Q: The target is a helix-turn-helix domain-containing protein from Actinomycetes: MDRMARVPSPIAALVGSRIVARRKELGISAAELSRRSGVSAANISFYENGRSLMNIGSLLRIASALEIDPSVLLDGVQLAVTEQQEYRG

The starting nanobody, numbered sequentially along its chain, is: QVQLQESGGGLVQAGGSLRLSCAASGSFREILLTDWDRQAPGKQRELVATINSGGDTNYADSVKGRFTISRDNAKNTVYLQMNSLKPEDTAVYYCNAIILLSDGRVIEYWGQGTQVTVSS

Folding the sequences together gives this model.
Amino acid sequence: MDRMARVPSPIAALVGSRIVARRKELGISAAELSRRSGVSAANISFYENGRSLMNIGSLLRIASALEIDPSVLLDGVQLAVTEQQEYRG
Amino acid sequence: QVQLQESGGGLVQAGGSLRLSCAASGSFREILLTDWDRQAPGKQRELVATINSGGDTNYADSVKGRFTISRDNAKNTVYLQMNSLKPEDTAVYYCNAIILLSDGRVIEYWGQGTQVTVSS
Repeated sequence: MDRMARVPSPIAALVGSRIVARRKELGISAAELSRRSGVSAANISFYENGRSLMNIGSLLRIASALEIDPSVLLDGVQLAVTEQQEYRG
Repeated sequence: QVQLQESGGGLVQAGGSLRLSCAASGSFREILLTDWDRQAPGKQRELVATINSGGDTNYADSVKGRFTISRDNAKNTVYLQMNSLKPEDTAVYYCNAIILLSDGRVIEYWGQGTQVTVSS
């Protein structure tokens, strides 16, 4: 199955957006985040694009590499809601 | 609330180009992620391109080098520039966005789709 076929989720997208935002604040590339965290570049891409939610181990390594408390990545996650809406014009 | 409106589809000869637009309207804080998907008759829907909140892009192998996803934050619009179109690109193209609302909810929205037809 093509990895690009995975459907994003609201929780994964929220966490991923925080990873992207903090990484860019630090001025580091996804490749550099991969080196710092020990998480593969492919998985960094999945996480940043909301395709997958990482396990706790990866979350901790990524937070450490981003020089933030892991709680920063999880703030407000309980408010994320999956709601499928189809709009027709 | 929030609506996504696709536009720019149509009939084009092989080798031609089209530019699709996905405009988000309504009240929200931020678009976190936008995908273009497509579905051809008799096939499963597939992810074509994605752009995240940081502007990073990713593409399906079948469209790399031919399609470009981009974003205009001022217009809350995401584009899909499709060059070197092939008959196998014929499909209904959908935009999907995951949007952070002002009250903190994070909701996935879909457009209604736009038809792209590539004749040989």

A: All structures and binding effects here are computed predictions, not measurements.

Q: The first variant makes the binder substitutions Leu32 to Lys and Glu108 to Gly. Leu32 in CDR1 rests against target Leu14, while Glu108 in CDR3 grazes Val7 and Pro8. What happens?

A: Predicted affinity is far lower, and no reliable pose emerges. A charge beside hydrophobic Leu14 may be costly, though either substitution could be responsible.

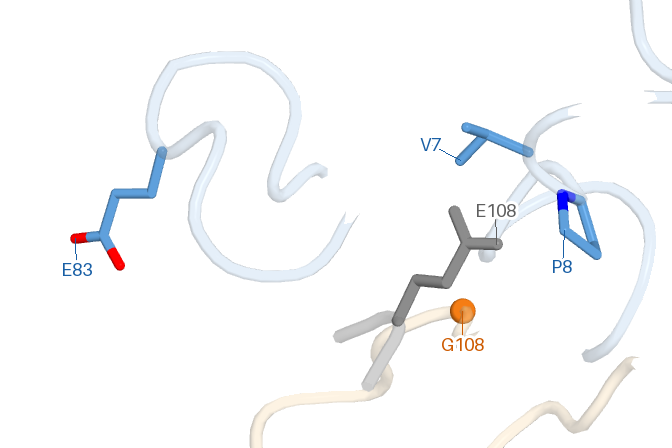
Glu108 to Gly near target Val7, Pro8 and Glu83, with the old side chain gray, the new orange and the target blue. The close-ups each come from a single predicted structure, whose polar contacts are dashed; some don't hold up in repeat predictions, and the text doesn't count them.

Q: What about Asn52 to Glu with Gly104 to Ala? Asn52 in CDR2 hydrogen-bonds to target Asn49, and Gly104 in CDR3 brushes Leu79.

A: The pair is predicted to be severely damaging, leaving no dependable pose. Glutamate may disrupt that hydrogen bond and sit poorly near the target's acidic Glu48.

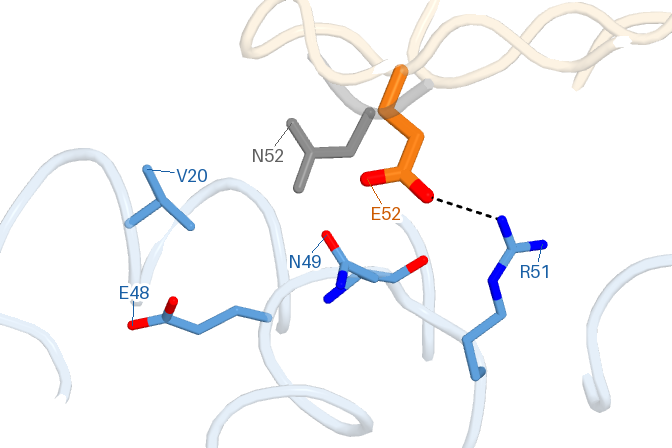
Asn52 to Glu beside target Glu48, Asn49 and Arg51.

Q: And Leu32 to Phe with Leu33 to Val? In CDR1, Leu32 touches target Leu14, and Leu33 touches Pro8 and Asn49.

A: The modelled interface deteriorates. Phe32 spreads across target Leu14, Ser17 and Arg18, and Val33 meets Ala13, but the binder shifts, losing polar links to Arg51 and Asn49. The bulkier ring may drive that movement.

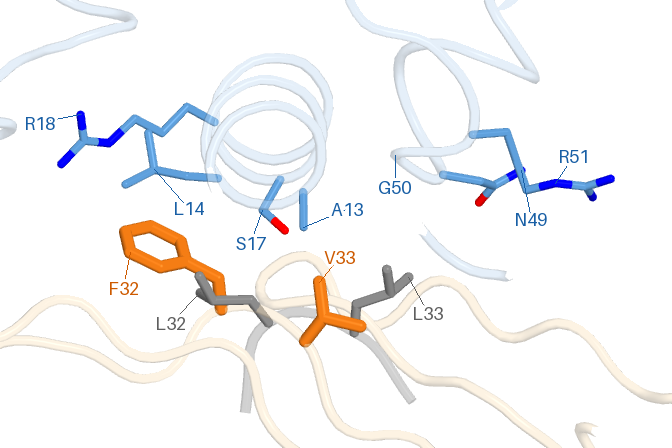
Leu32 to Phe and Leu33 to Val near target Ala13, Leu14, Ser17 and Asn49.

Q: How does Gly54 to Asn fare with Tyr59 to Lys, both in CDR2? The glycine backbone hydrogen-bonds to target Lys24, and the tyrosine skims Met4.

A: By the model, this variant is much less likely to bind. Its placement is uncertain, so contacts cannot say why; perhaps the loop needs glycine's backbone freedom.

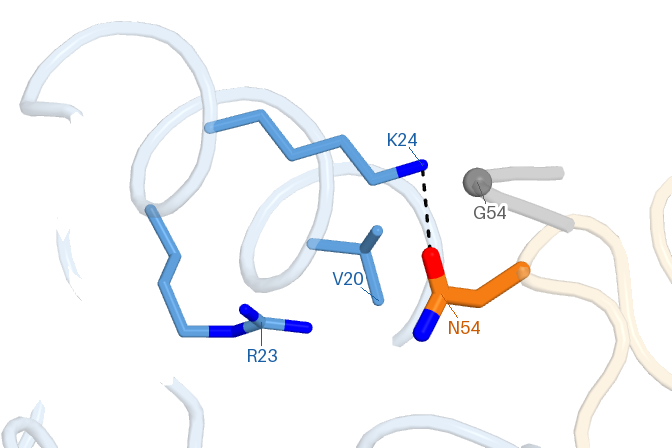
Gly54 to Asn beside target Val20, Arg23 and Lys24.

Q: Next come Asn58 to Tyr and Ile98 to Phe. Asn58 in CDR2 touches target Met4, and Ile98 in CDR3 covers Pro8, Ser9, Pro10 and Ala13.

A: They are predicted to be tolerated, without gain, so the starting design remains the current lead. Phe98 covers the same patch, and Tyr58 only grazes target Asn49.

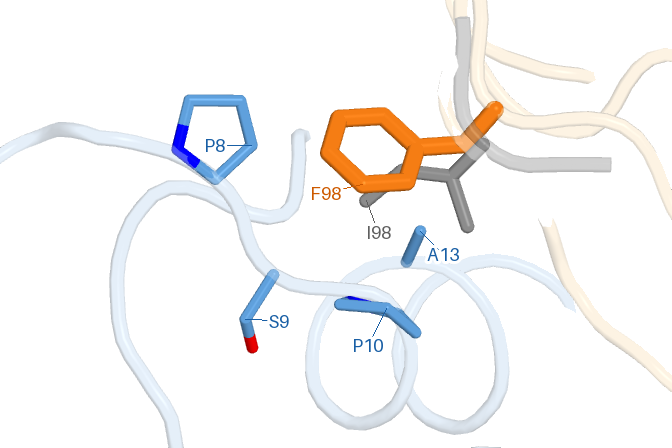
Ile98 to Phe against target Pro8, Ser9, Pro10 and Ala13.

Q: What of Ile98 to Val, on that same patch, with Val106 to Pro? Val106 in CDR3 sits against target Pro10, Leu14 and Ala80.

A: The modelled interface improves, making this the current lead. Val98 retains target Pro10 and Ala13, and Pro106 keeps its predecessor's partners. The contacts don't explain the gain, but proline may stiffen the loop in a useful shape.

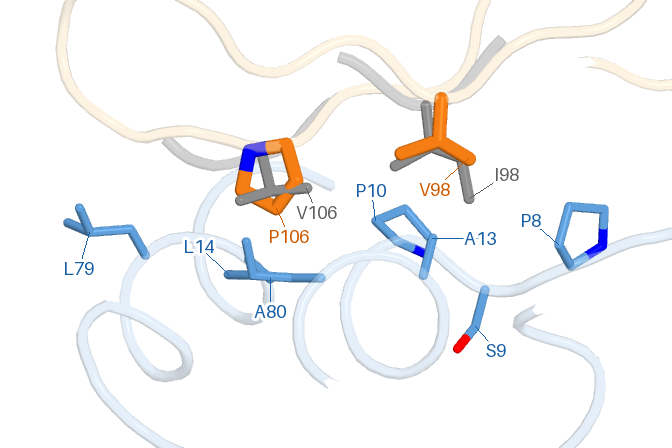
Val106 to Pro and Ile98 to Val near target Pro10, Ala13, Leu14 and Ala80.

Q: Suppose Asn58 to Asp and Glu108 to Leu are added. Asn58 touches target Met4, and Glu108 lightly contacts Val7, Pro8 and Pro10.

A: Predicted affinity is higher, and both carry forward. Asp58 brushes target Asn49, Leu108 keeps the same light contacts, and binder framework Leu47 trades target Met4 for Ala5. Leucine plausibly suits its nonpolar surroundings better than glutamate.

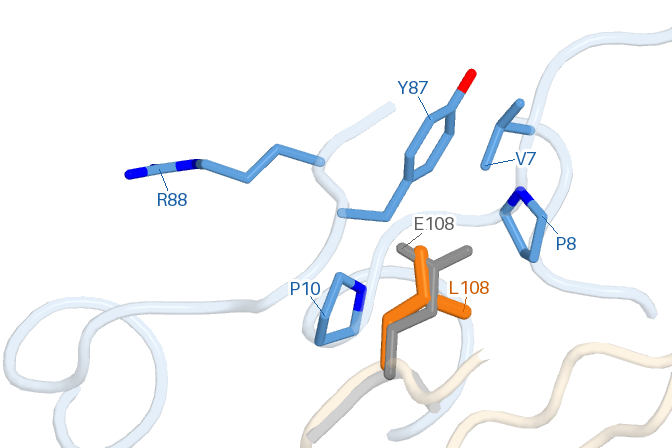
Glu108 to Leu near target Val7, Pro8 and Pro10.

Q: What if Gly54 to Asn accompanies Asp56 to Glu? Gly54 bonds to target Lys24, and its CDR2 neighbor Asp56 forms salt bridges with Arg23 and Lys24.

A: The modelled interface deteriorates sharply. Asn54 bonds to the backbone of target Val20 and Glu56 keeps Arg23, but both polar links to Lys24 disappear, a likely cause.

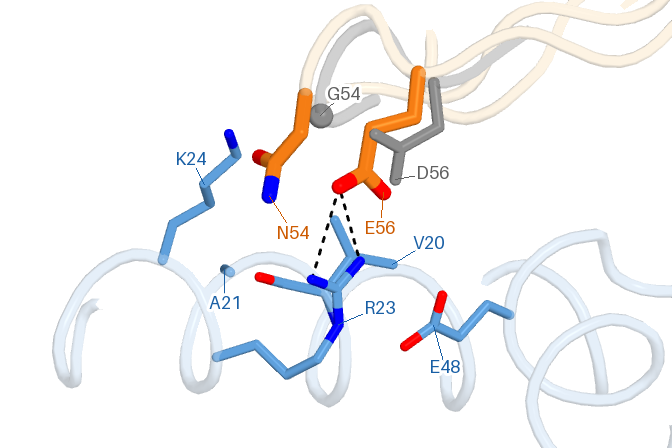
Asp56 to Glu and Gly54 to Asn beside target Val20, Arg23 and Lys24.

Q: How about Leu32 to Gly with Leu108 to Phe? Leu32 leans on target Leu14, while Leu108 skims Val7, Pro8 and Pro10.

A: Predicted affinity is lower. The pose moves, placing Phe108 against target Pro10, Leu14, Ala80 and Glu83 and breaking binder Asp35's salt bridge to Arg51. Gly32 only brushes target Ser17, so an anchor may be missing.

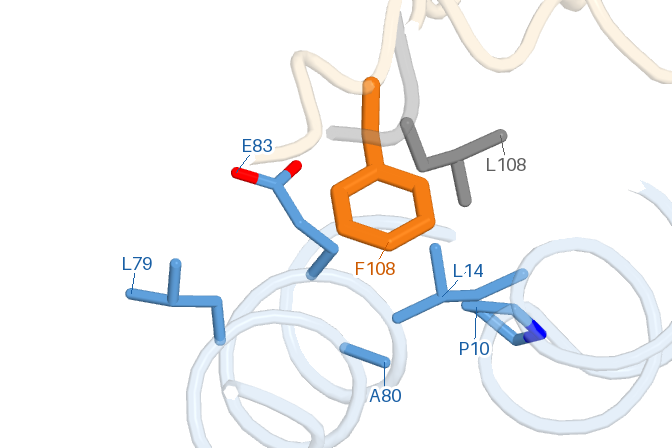
Leu108 to Phe near target Pro10, Leu14 and Ala80, with the old binder overlaid on the new pose.

Q: And Val98 to Met with Arg105 to Leu? Val98 touches target Pro8, Pro10 and Ala13; Arg105, also in CDR3, lies against Leu79 and pairs with Glu83.

A: This is predicted to be damaging. Met98 adds target Ser9, while Leu105 touches Glu83 without a salt bridge. Binder Gly54 also loses its bond to Lys24, suggesting a disturbed fit further away.

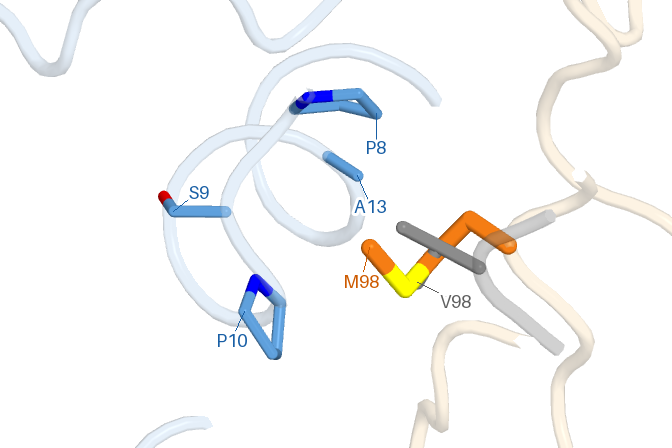
Val98 to Met against target Pro8, Ser9, Pro10 and Ala13.

Q: What follows from Arg105 to His with Pro106 to Asp? Arg105 contacts target Leu79 and Glu83, and Pro106 nestles among Pro10, Leu14 and Ala80.

A: Binding becomes far less likely, by the model, with no trustworthy pose. Burying aspartate in that hydrophobic patch is probably unfavorable.

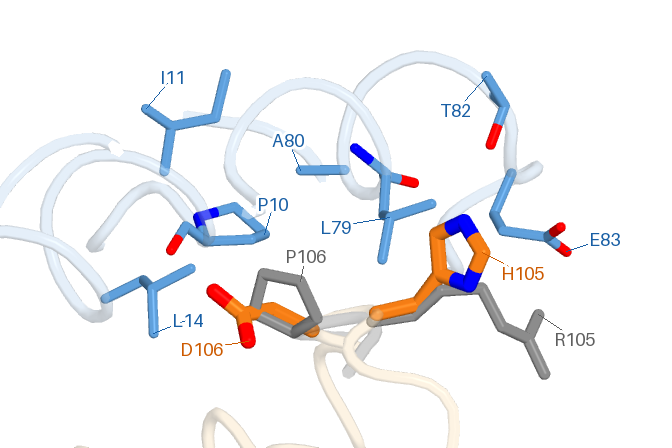
Pro106 to Asp and Arg105 to His, overlaid on the earlier pose, near target Pro10, Leu14 and Glu83.

Q: Consider Gly104 to Asp with Arg105 to Lys. Gly104 grazes target Gly76 and Leu79, and Arg105 has its Glu83 salt bridge.

A: Predicted affinity is about unchanged, and the current lead stays. Neither new residue holds a steady target contact, suggesting that this bridge is dispensable.

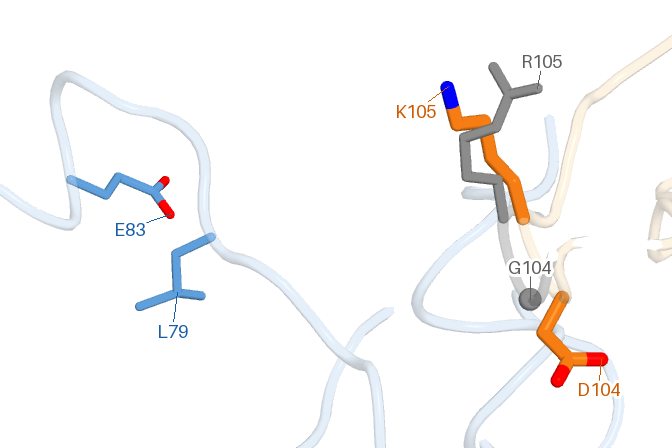
Arg105 to Lys and Gly104 to Asp near target Leu79 and Glu83.

Q: What about Leu33 to Val with Arg105 to Ile? Leu33 touches target Pro8, Ala13 and Asn49, and Arg105 still meets Leu79 and Glu83.

A: The pair is predicted to be advantageous and gives the new current lead. Val33 keeps target Pro8, and Ile105 lies against Leu79 and Glu83. Binder Leu32, Leu100 and Leu108 gain contacts with target Ala13, Leu14 and Val7, respectively, hinting at closer seating. The earlier setback with Val33 may therefore reflect its partner, Phe32.

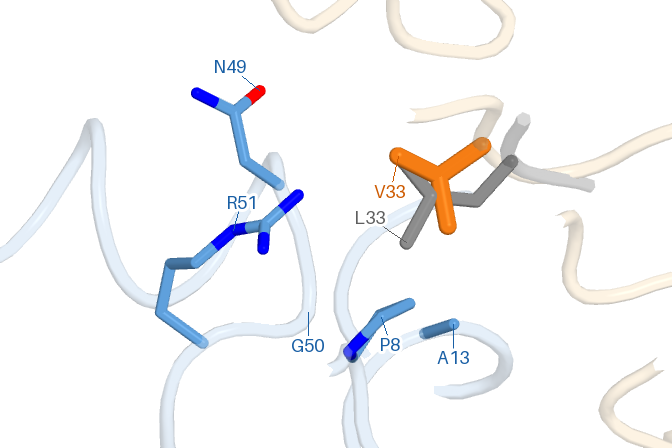
Leu33 to Val near target Pro8, Ala13 and Asn49.

Q: How do Ile105 to Asp and Pro106 to Ile fare? Ile105 touches target Leu79 and Glu83; Pro106 meets Pro10, Leu14 and Ala80, now with a backbone hydrogen bond to Gln84.

A: Predicted affinity is much lower. Asp105 has no stable contact, possibly repelled by target Glu83, and Ile106 loses Ala80 and Gln84.

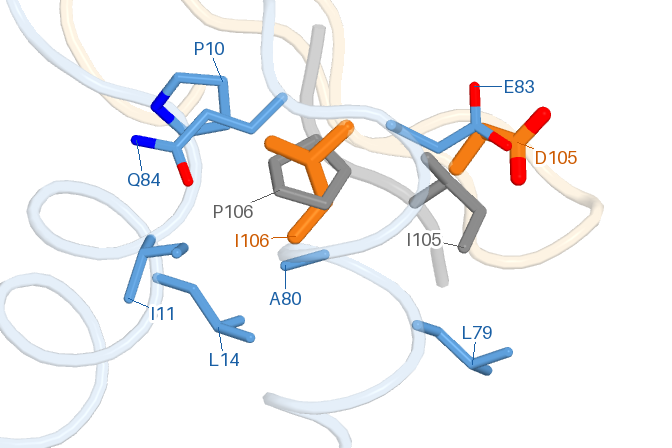
Pro106 to Ile and Ile105 to Asp near target Leu14, Ala80, Glu83 and Gln84.

Q: And Asp58 to Ile with Pro106 to Val? Asp58 has no steady partner, while Pro106 holds its hydrophobic patch and target Gln84.

A: The modelled interface deteriorates, although Ile58 reaches target Met4, Ser45, Phe46 and Asn49. Val106 keeps the patch but lacks the Gln84 bond, and binder Leu100 and Ile105 lose contacts, consistent with proline organizing CDR3.

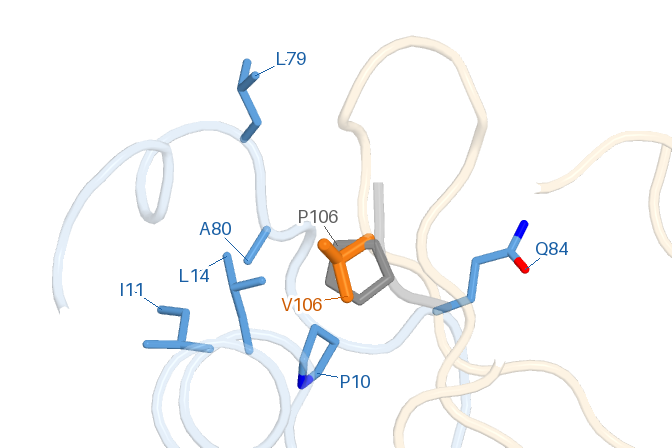
Pro106 to Val near target Pro10, Leu14, Ala80 and Gln84.

Q: What happens with Thr50 to Gln and Asn96 to Tyr? Thr50 in CDR2 hydrogen-bonds to target Arg51, and Asn96 in CDR3 brushes Pro8.

A: By the model, this variant is less likely to bind. Gln50 bonds to target Asn49 instead, and Tyr96 touches Val7, which apparently does not repay losing the Arg51 bond.

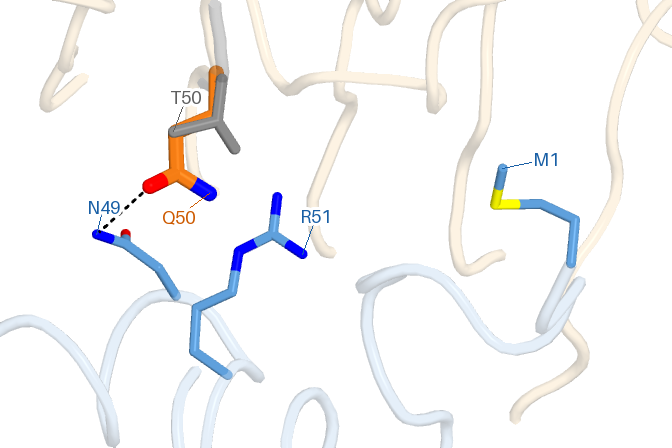
Thr50 to Gln near target Met1, Asn49 and Arg51.

Q: Which design comes out best overall?

A: The one carrying Leu33 to Val, Asn58 to Asp, Ile98 to Val, Arg105 to Ile, Val106 to Pro and Glu108 to Leu. Its predicted affinity is far higher than the starting design's, and its interface is modelled with confidence.

Its sequence is: QVQLQESGGGLVQAGGSLRLSCAASGSFREILVTDWDRQAPGKQRELVATINSGGDTDYADSVKGRFTISRDNAKNTVYLQMNSLKPEDTAVYYCNAVILLSDGIPILYWGQGTQVTVSS

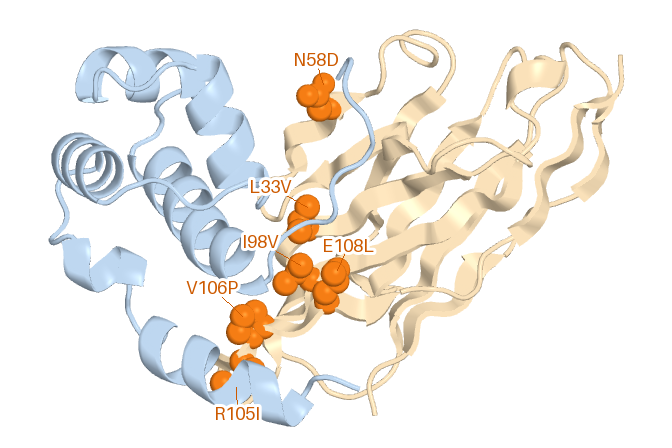
The final complex, with the target pale blue, the binder pale orange and side chains that differ from the start as orange spheres.

Q: What does this target want from a binder?

A: The predictions favor modestly sized nonpolar side chains over the target's Val7, Pro8, Pro10, Ala13, Leu14, Leu79 and Ala80. The binder supplies leucine at 32, 100 and 108, valine at 33 and 98, isoleucine at 105 and proline at 106. They also favor an intact polar network: binder Asp35 and Thr50 with target Arg51, Asn52 with target Asn49, Gly54 with target Lys24, and Asp56 with target Arg23 and Lys24.

Because the substitutions come in pairs, individual roles remain inferences. Still, the predictions argue against replacing binder Leu32, Gly54 or Pro106, placing acidic residues at 52, 105 or 106, or trading established polar bonds for extra bulk.